# Mutations in a nanobody against an ABM domain-containing protein

The target was an ABM domain-containing protein from the Terrabacteria group.

Target sequence: MSGPFIFAATYTIKSEKLEEARQRLKEIADLVETNEPRLIAFNFYLDEQRSKVTCVQVHPDAASMEFHMNVISEHLSRAFEWLDTVEGEQVYGTPTAALEAGLRQWAGPNGLTVMPVHEVGFTRTTVR

Starting nanobody, numbered sequentially along the chain: EVQLVESGGGLVQAGGSLRLSCVASGITISTNIMAWYRQPPGNERDWVATIWNSTLSYADSVKGRFTVSRDNAKNTLYLQMNSLEPEDTATYYCWDHNNDIWGQGTLVTVSS

Here is the predicted structure of the unmutated complex.
Amino acid sequence: MSGPFIFAATYTIKSEKLEEARQRLKEIADLVETNEPRLIAFNFYLDEQRSKVTCVQVHPDAASMEFHMNVISEHLSRAFEWLDTVEGEQVYGTPTAALEAGLRQWAGPNGLTVMPVHEVGFTRTTVR
Amino acid sequence: EVQLVESGGGLVQAGGSLRLSCVASGITISTNIMAWYRQPPGNERDWVATIWNSTLSYADSVKGRFTVSRDNAKNTLYLQMNSLEPEDTATYYCWDHNNDIWGQGTLVTVSS
Repeated sequence: MSGPFIFAATYTIKSEKLEEARQRLKEIADLVETNEPRLIAFNFYLDEQRSKVTCVQVHPDAASMEFHMNVISEHLSRAFEWLDTVEGEQVYGTPTAALEAGLRQWAGPNGLTVMPVHEVGFTRTTVR
Repeated sequence: EVQLVESGGGLVQAGGSLRLSCVASGITISTNIMAWYRQPPGNERDWVATIWNSTLSYADSVKGRFTVSRDNAKNTLYLQMNSLEPEDTATYYCWDHNNDIWGQGTLVTVSS
């Protein structure tokens, strides 16, 4: 049984566009929640003082992340309206060749780090 | 050496059309995320359009009037601008996200 597929990325937001970015992040999160029932966790974390946002995603597998990329493709292509820099991307798990290529395009000059092998761990599916 | 060179700017009356070109040299842009930006006089540089593989996106202010495209054989990015308005007056820049390279810009002036 392979572990979850985890994605993390940090972005720098244009300081004059912070409120627009907050609205776009909410729209993305709503879209993802509505259209991606397999996705385990999807969260944005904002450091307002540094104008940075981190997205952390927990997927059951690489196929879920591949589907996610299709769901949000228009939002990603529009992201440069409020986004300054993609600071880098990290993946935990083994991406497909197509997914890895797309993630490397999005990462741009700061690159993608892949940690492909899940050694040990668990994901709770239901907790009270 | 690596550079992006914009051309095609000029003076045009409102309602007119222009086509901007961005020729890349020293790099291949065919698989890169490429964008157009514009800087109105005395203002910040604003995003206009992005091309990423088959996905095209546009700022709301230009949607339906502007079209971004790419000719891989000529290593050239284009911006077709129709139904131009005075508010479109700006210096237009192309940007290669993957190499973080900007062109020097081409001026578009739209008279009323």

Every structure and outcome below reflects a model's prediction, not a laboratory measurement.

## Thr50 to Asn

Thr50, in the binder's CDR2 loop, lay against Ser77 on a target helix and hydrogen-bonded to its backbone. The Asn50 variant's predicted grip on the target was far looser than before, and the starting design remained the baseline.

The model could not place this variant reliably, so its contacts were unknown. Threonine holds its hydroxyl close to the main chain, and the longer amide of asparagine may have been unable to reproduce that snug fit.

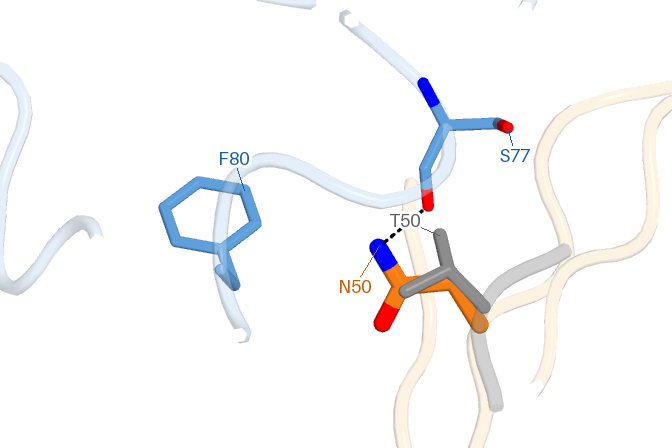
Thr50 to Asn near target Ser77 and Phe80, with the old side chain gray, the new one orange and target residues blue. Here and below, any dashes link polar atoms that lie close in one sampled model; the text counts only contacts that most of the models share.

## Trp52 to Met

The binder's Trp52, in CDR2, rested against target Leu76, Gln105 and Trp106 and hydrogen-bonded to Gln105. Per the model, the mutation to methionine probably boosted affinity, and this variant became the baseline.

Met52 gave up the hydrogen bond and settled along target Ser73, Leu76 and Ser77. Its slender, flexible side chain plausibly followed the helix surface better than a broad, rigid indole had.

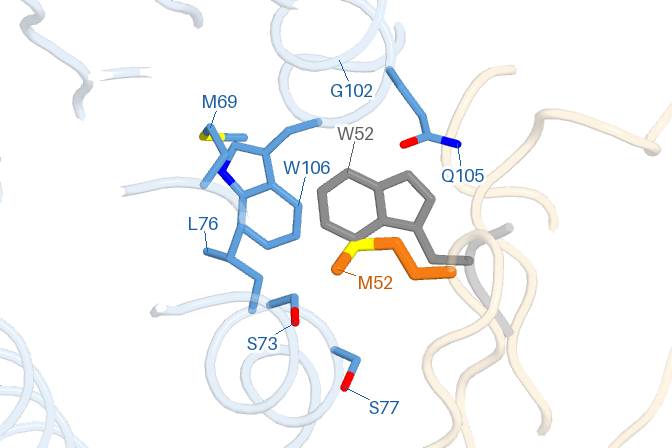
Trp52 to Met, with target residues including Ser73, Leu76, Ser77, Gln105 and Trp106.

## Asn53 to Gln

Asn53, the next CDR2 residue, formed a hydrogen bond with target Gln105. With glutamine in its place, the variant's computed affinity decreased sharply, and Asn53 was retained.

Gln53 made no lasting contact with the target. It offered the same amide, but the extra methylene probably put that group out of register with its partner.

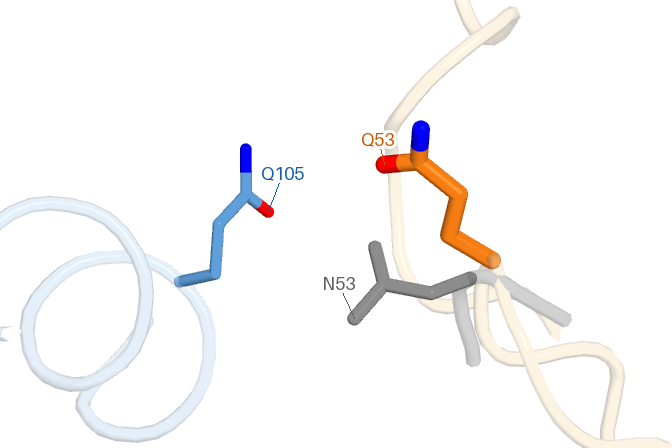
Asn53 to Gln beside target Gln105.

## His97 to Phe

In the binder's CDR3, His97 touched target Phe80, Val86 and Gly108 and hydrogen-bonded to the backbone of Trp106. After the mutation to phenylalanine, the binder was predicted to bind much more loosely, so the baseline stood.

Phe97 kept the packing and added contact with Trp106, but could not form the hydrogen bond. Elsewhere, binder Tyr37 gained a hydrogen bond to the backbone of target Phe80, and binder Thr50 also met Phe80. These gains apparently could not make up for leaving a target backbone group without its polar partner.

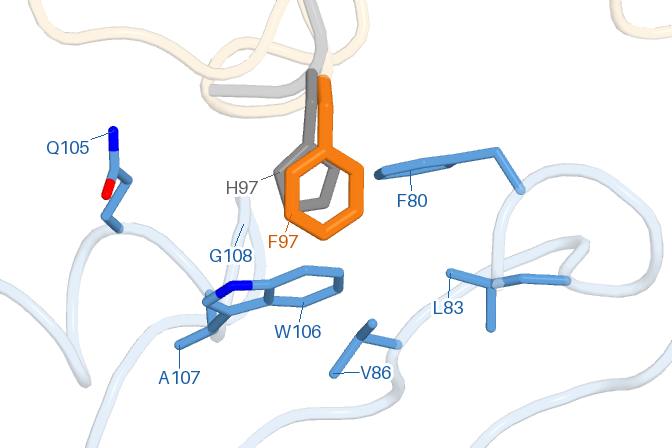
His97 to Phe among target residues including Phe80, Val86, Trp106 and Gly108.

## Asn53 to Ser

This mutation put a shorter polar side chain in place of the binder's Asn53, the partner of target Gln105. The variant's affinity was estimated to be far lower than the baseline's, and it was set aside.

Ser53 had no stable target contact, although binder Met52 now reached target Trp106. With both a longer and a shorter substitute losing the hydrogen bond, the position seemed to require asparagine's particular reach.

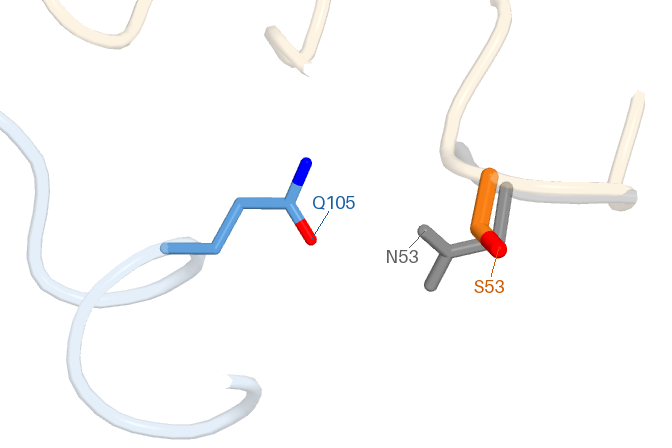
Asn53 to Ser beside target Gln105.

## Thr55 to Gly

Thr55, in the binder's CDR2, only grazed target Ser73, Glu74 and Ser77. The Gly55 variant's modelled grip was looser than before, and threonine stayed.

Gly55 lost steady touch with the target. Binder Thr50 also lost its packing and hydrogen bond at target Ser77, and binder Ile33 left target Phe80, while binder Tyr37 gained a hydrogen bond to the Phe80 backbone. These wider shifts suggested that Thr55 helped to hold the loop in position.

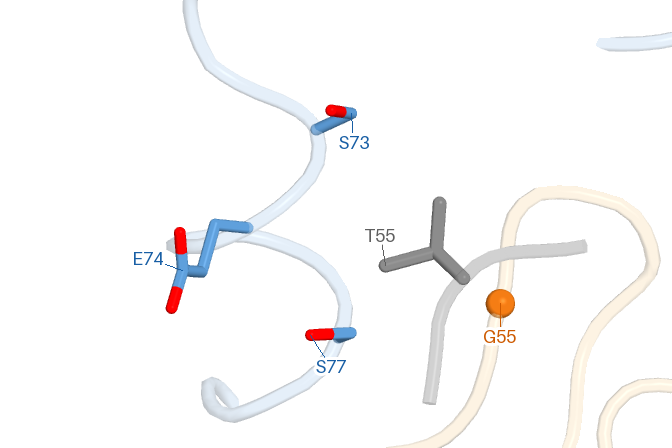
Thr55 to Gly near target Ser73, Glu74 and Ser77.

## Leu56 to Ile

The binder's Leu56, also in CDR2, made only glancing contact with target Ser77. Per the model, exchanging it for isoleucine probably did not alter affinity, and the baseline kept leucine.

Ile56 had no persistent target contact. Binder Ile33 parted from target Phe80, and binder Ser57 lost its hydrogen bond to the backbone of target Ser77. Neither interaction appeared essential.

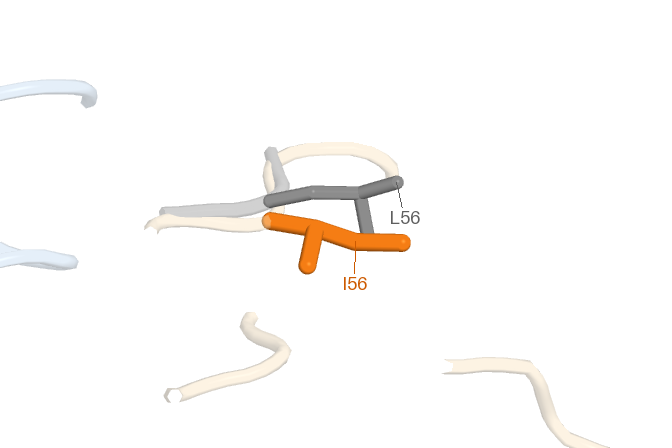
Leu56 to Ile, with no target residue near enough to be drawn.

## Met52 to Pro

The binder's Met52 lay along target Ser73, Leu76 and Ser77. With proline there, the variant's predicted affinity fell steeply, and methionine was kept.

No dependable bound arrangement emerged. Proline lacks the reach of either methionine or tryptophan, removes a backbone NH and restricts the main chain, so it may have both vacated the contact and distorted CDR2.

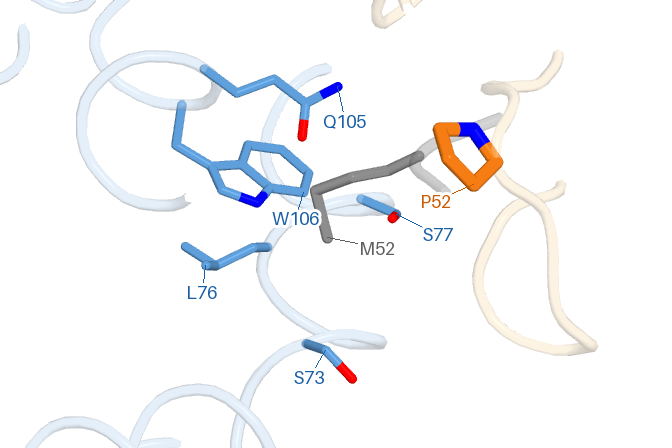
Met52 to Pro, with target Ser73, Leu76, Ser77, Gln105 and Trp106.

## Ser57 to Gly

Ser57, in the binder's CDR2, sat against target Ser77 and Arg78, hydrogen-bonding to the backbone of both and to the Ser77 side chain. After the mutation to glycine, the binder was expected to bind more tightly. This variant, carrying Met52 and Gly57, became the baseline.

Gly57 merely brushed those target residues. Binder Met52 gained contact with target Trp106, whereas binder Ile33 left target Phe80 and binder Thr50 lost its hydrogen bond to target Ser77. The contacts alone did not explain the improvement. Removing the side chain may have relieved crowding against the helix or allowed a more relaxed backbone.

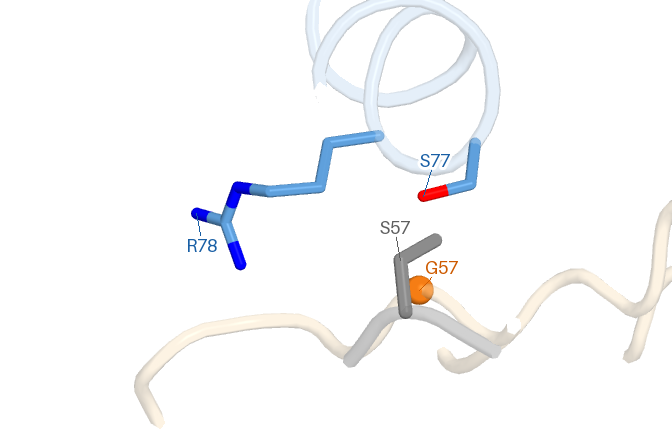
Ser57 to Gly beside target Ser77 and Arg78.

## Trp95 to Lys

Trp95, at the base of the binder's CDR3, leaned on target Phe80. The Lys95 variant's affinity was estimated to be far below the baseline's, and tryptophan remained.

Lys95 found no steady partner on the target. Binder His97 lost its hydrogen bond to target Trp106 and its contact with Gly108, and binder Met52 withdrew from target Ser73. A flexible, charged chain was probably a poor replacement for an aromatic surface that both covered Phe80 and supported CDR3.

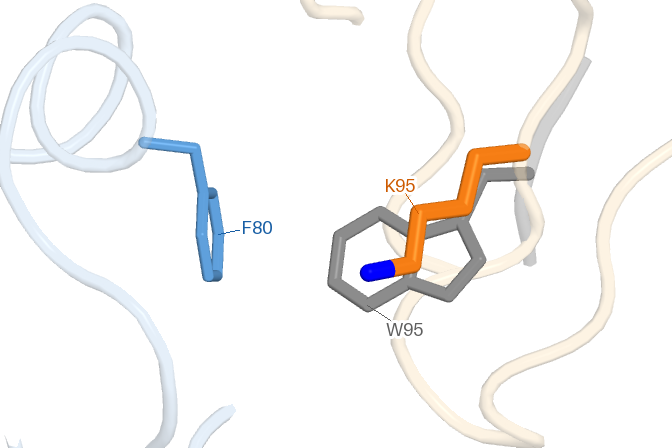
Trp95 to Lys beside target Phe80.

## Tyr58 to Ala

Tyr58, in the binder's CDR2, hydrogen-bonded to target Arg78 through its own backbone. The Ala58 variant's computed grip was much looser than before, and the mutation was dropped.

The backbone bond survived, and the only contact lost was between binder Met52 and target Ser73. That offered little explanation for so large an effect. The tyrosine ring may have braced CDR2 from within the nanobody.

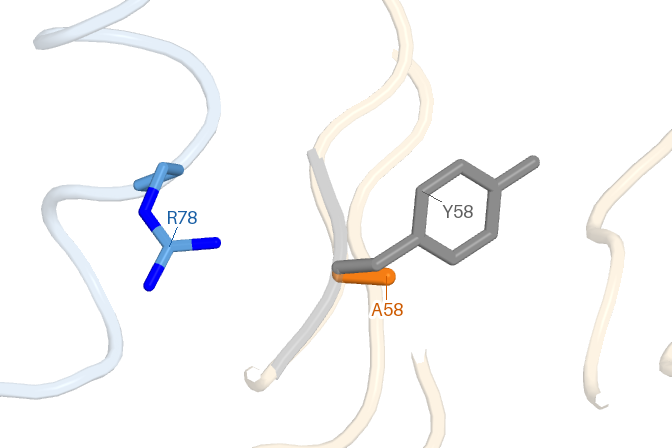
Tyr58 to Ala beside target Arg78.

## Thr31 to Ser

In the binder's CDR1, the backbone of Thr31 hydrogen-bonded to target Gln105. Per the model, the mutation to serine probably left affinity about the same, and it was not carried forward.

Ser31 made the same main-chain bond, so threonine's methyl group seemed to contribute little.

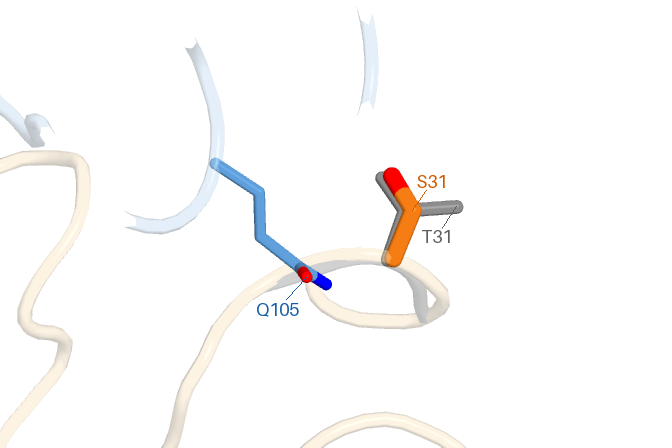
Thr31 to Ser beside target Gln105.

## Thr28 to Ile

Thr28, also in the binder's CDR1, had no regular contact with the target. The Ile28 variant's predicted affinity was maintained, and the baseline did not change.

Isoleucine likewise stayed clear of the interface. Its added hydrophobic surface presumably had nothing on the target to bury itself against.

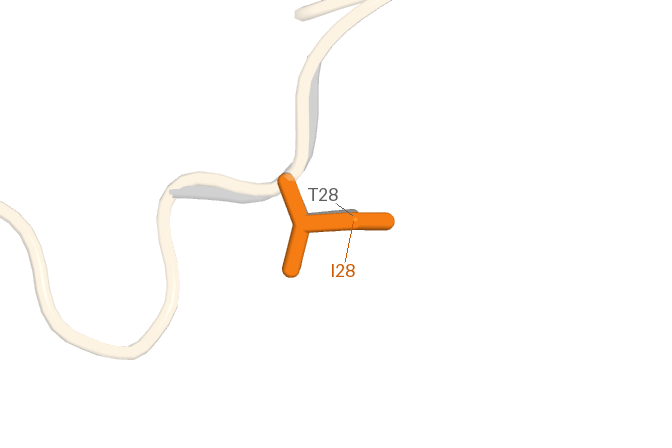
Thr28 to Ile, with no target residue close enough to appear.

## Thr31 to Glu

This mutation placed a negative charge at the binder's Thr31, whose link to target Gln105 ran through the backbone. Afterward, the binder was expected to bind much as before, and Thr31 stayed.

Glu31 preserved the bond and added no contact. The tolerance of both serine and glutamate implied that the main chain did the work here.

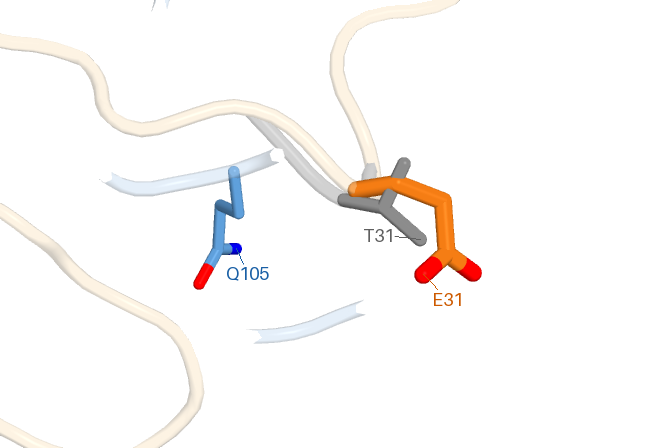
Thr31 to Glu beside target Gln105.

## Leu56 to Ile alongside Gly57

The binder's Leu56, still just skimming target Ser77, was again changed to isoleucine, now with glycine as its neighbor. The variant's affinity was estimated to be close to the baseline's, and leucine was retained.

Ile56 skimmed Ser77 in the same way. In either background, the branching of this peripheral side chain appeared unimportant.

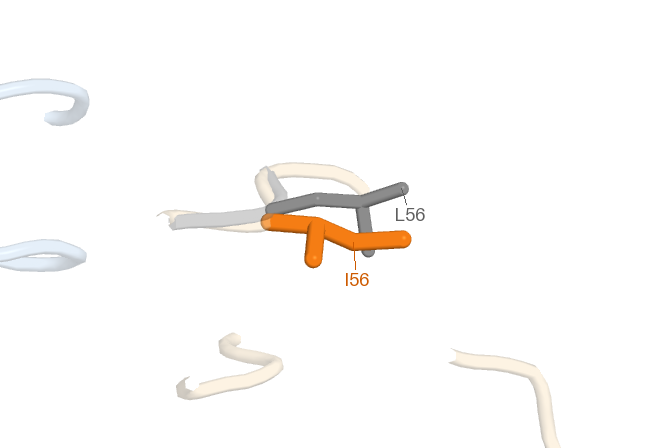
Leu56 to Ile, with no target residue within drawing range.

## Leu56 to Thr

Here a smaller, polar residue replaced the binder's Leu56 at its marginal contact with target Ser77. The Thr56 variant's predicted grip was no tighter or looser than before, so the baseline held.

The backbone of Thr56 formed a hydrogen bond to Ser77, while binder Met52 lost contact with that residue. The changes may have offset each other, or both may have been minor.

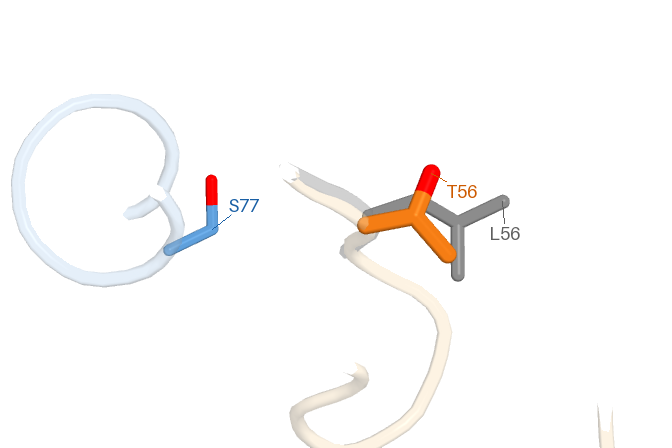
Leu56 to Thr beside target Ser77.

## Gly57 to Gln

The binder's Gly57 lightly touched target Ser77 and Arg78. Per the model, the mutation to glutamine probably lowered affinity greatly, and glycine was kept.

Gln57 pressed against both target residues, and binder Tyr37 gained a hydrogen bond to the backbone of target Phe80, but binder Met52 lost target Ser73. The predictions favored glycine over both serine and glutamine, suggesting that a side chain here pushed CDR2 out of its best seating.

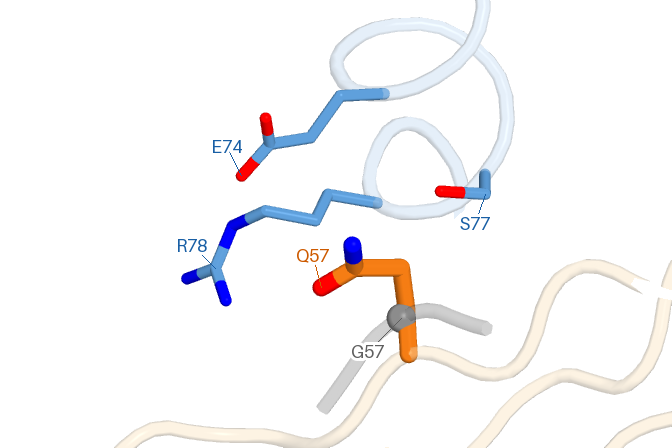
Gly57 to Gln near target Glu74, Ser77 and Arg78.

## The resulting design

The best design combined Trp52 to Met with Ser57 to Gly. It was predicted to bind far better than the starting nanobody, with a confidently modelled interface.

Final sequence: EVQLVESGGGLVQAGGSLRLSCVASGITISTNIMAWYRQPPGNERDWVATIMNSTLGYADSVKGRFTVSRDNAKNTLYLQMNSLEPEDTATYYCWDHNNDIWGQGTLVTVSS

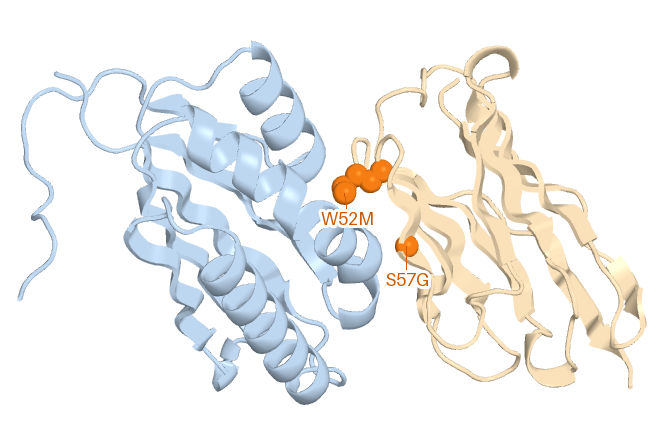
The final complex, with the target pale blue, the binder pale orange and the side chains that differ from the start as orange spheres.

## What the predictions favored against this target

Along the target's helical stretch from Ser73 to Arg78, the predictions favored a close, uncrowded CDR2: flexible, hydrophobic methionine at binder position 52, glycine at 57, and the native Thr50, Thr55 and Tyr58. Around target Phe80, they favored aromatic cover from binder Trp95 and His97, with histidine also bonding to the backbone of target Trp106. Target Gln105 was best served by asparagine at binder position 53.

Other binder contacts persisted but were never varied. Framework Trp47 lay against target Arg78, Phe80 and Glu81, and Asp60 formed a salt bridge with Arg78. Binder Ile33 met target Gln105 and Trp106, and binder Asn98 bonded to the Gln105 backbone.

Binder positions 28, 31 and 56 tolerated the mutations tried, without predicted gain. The predictions argued against asparagine at 50, proline at 52, a longer or shorter side chain at 53, glycine at 55, bulk at 57, loss of the ring at 58, lysine at 95 and a purely nonpolar ring at 97. Throughout, they appeared to reward fit and well-placed polar groups more than extra contacts.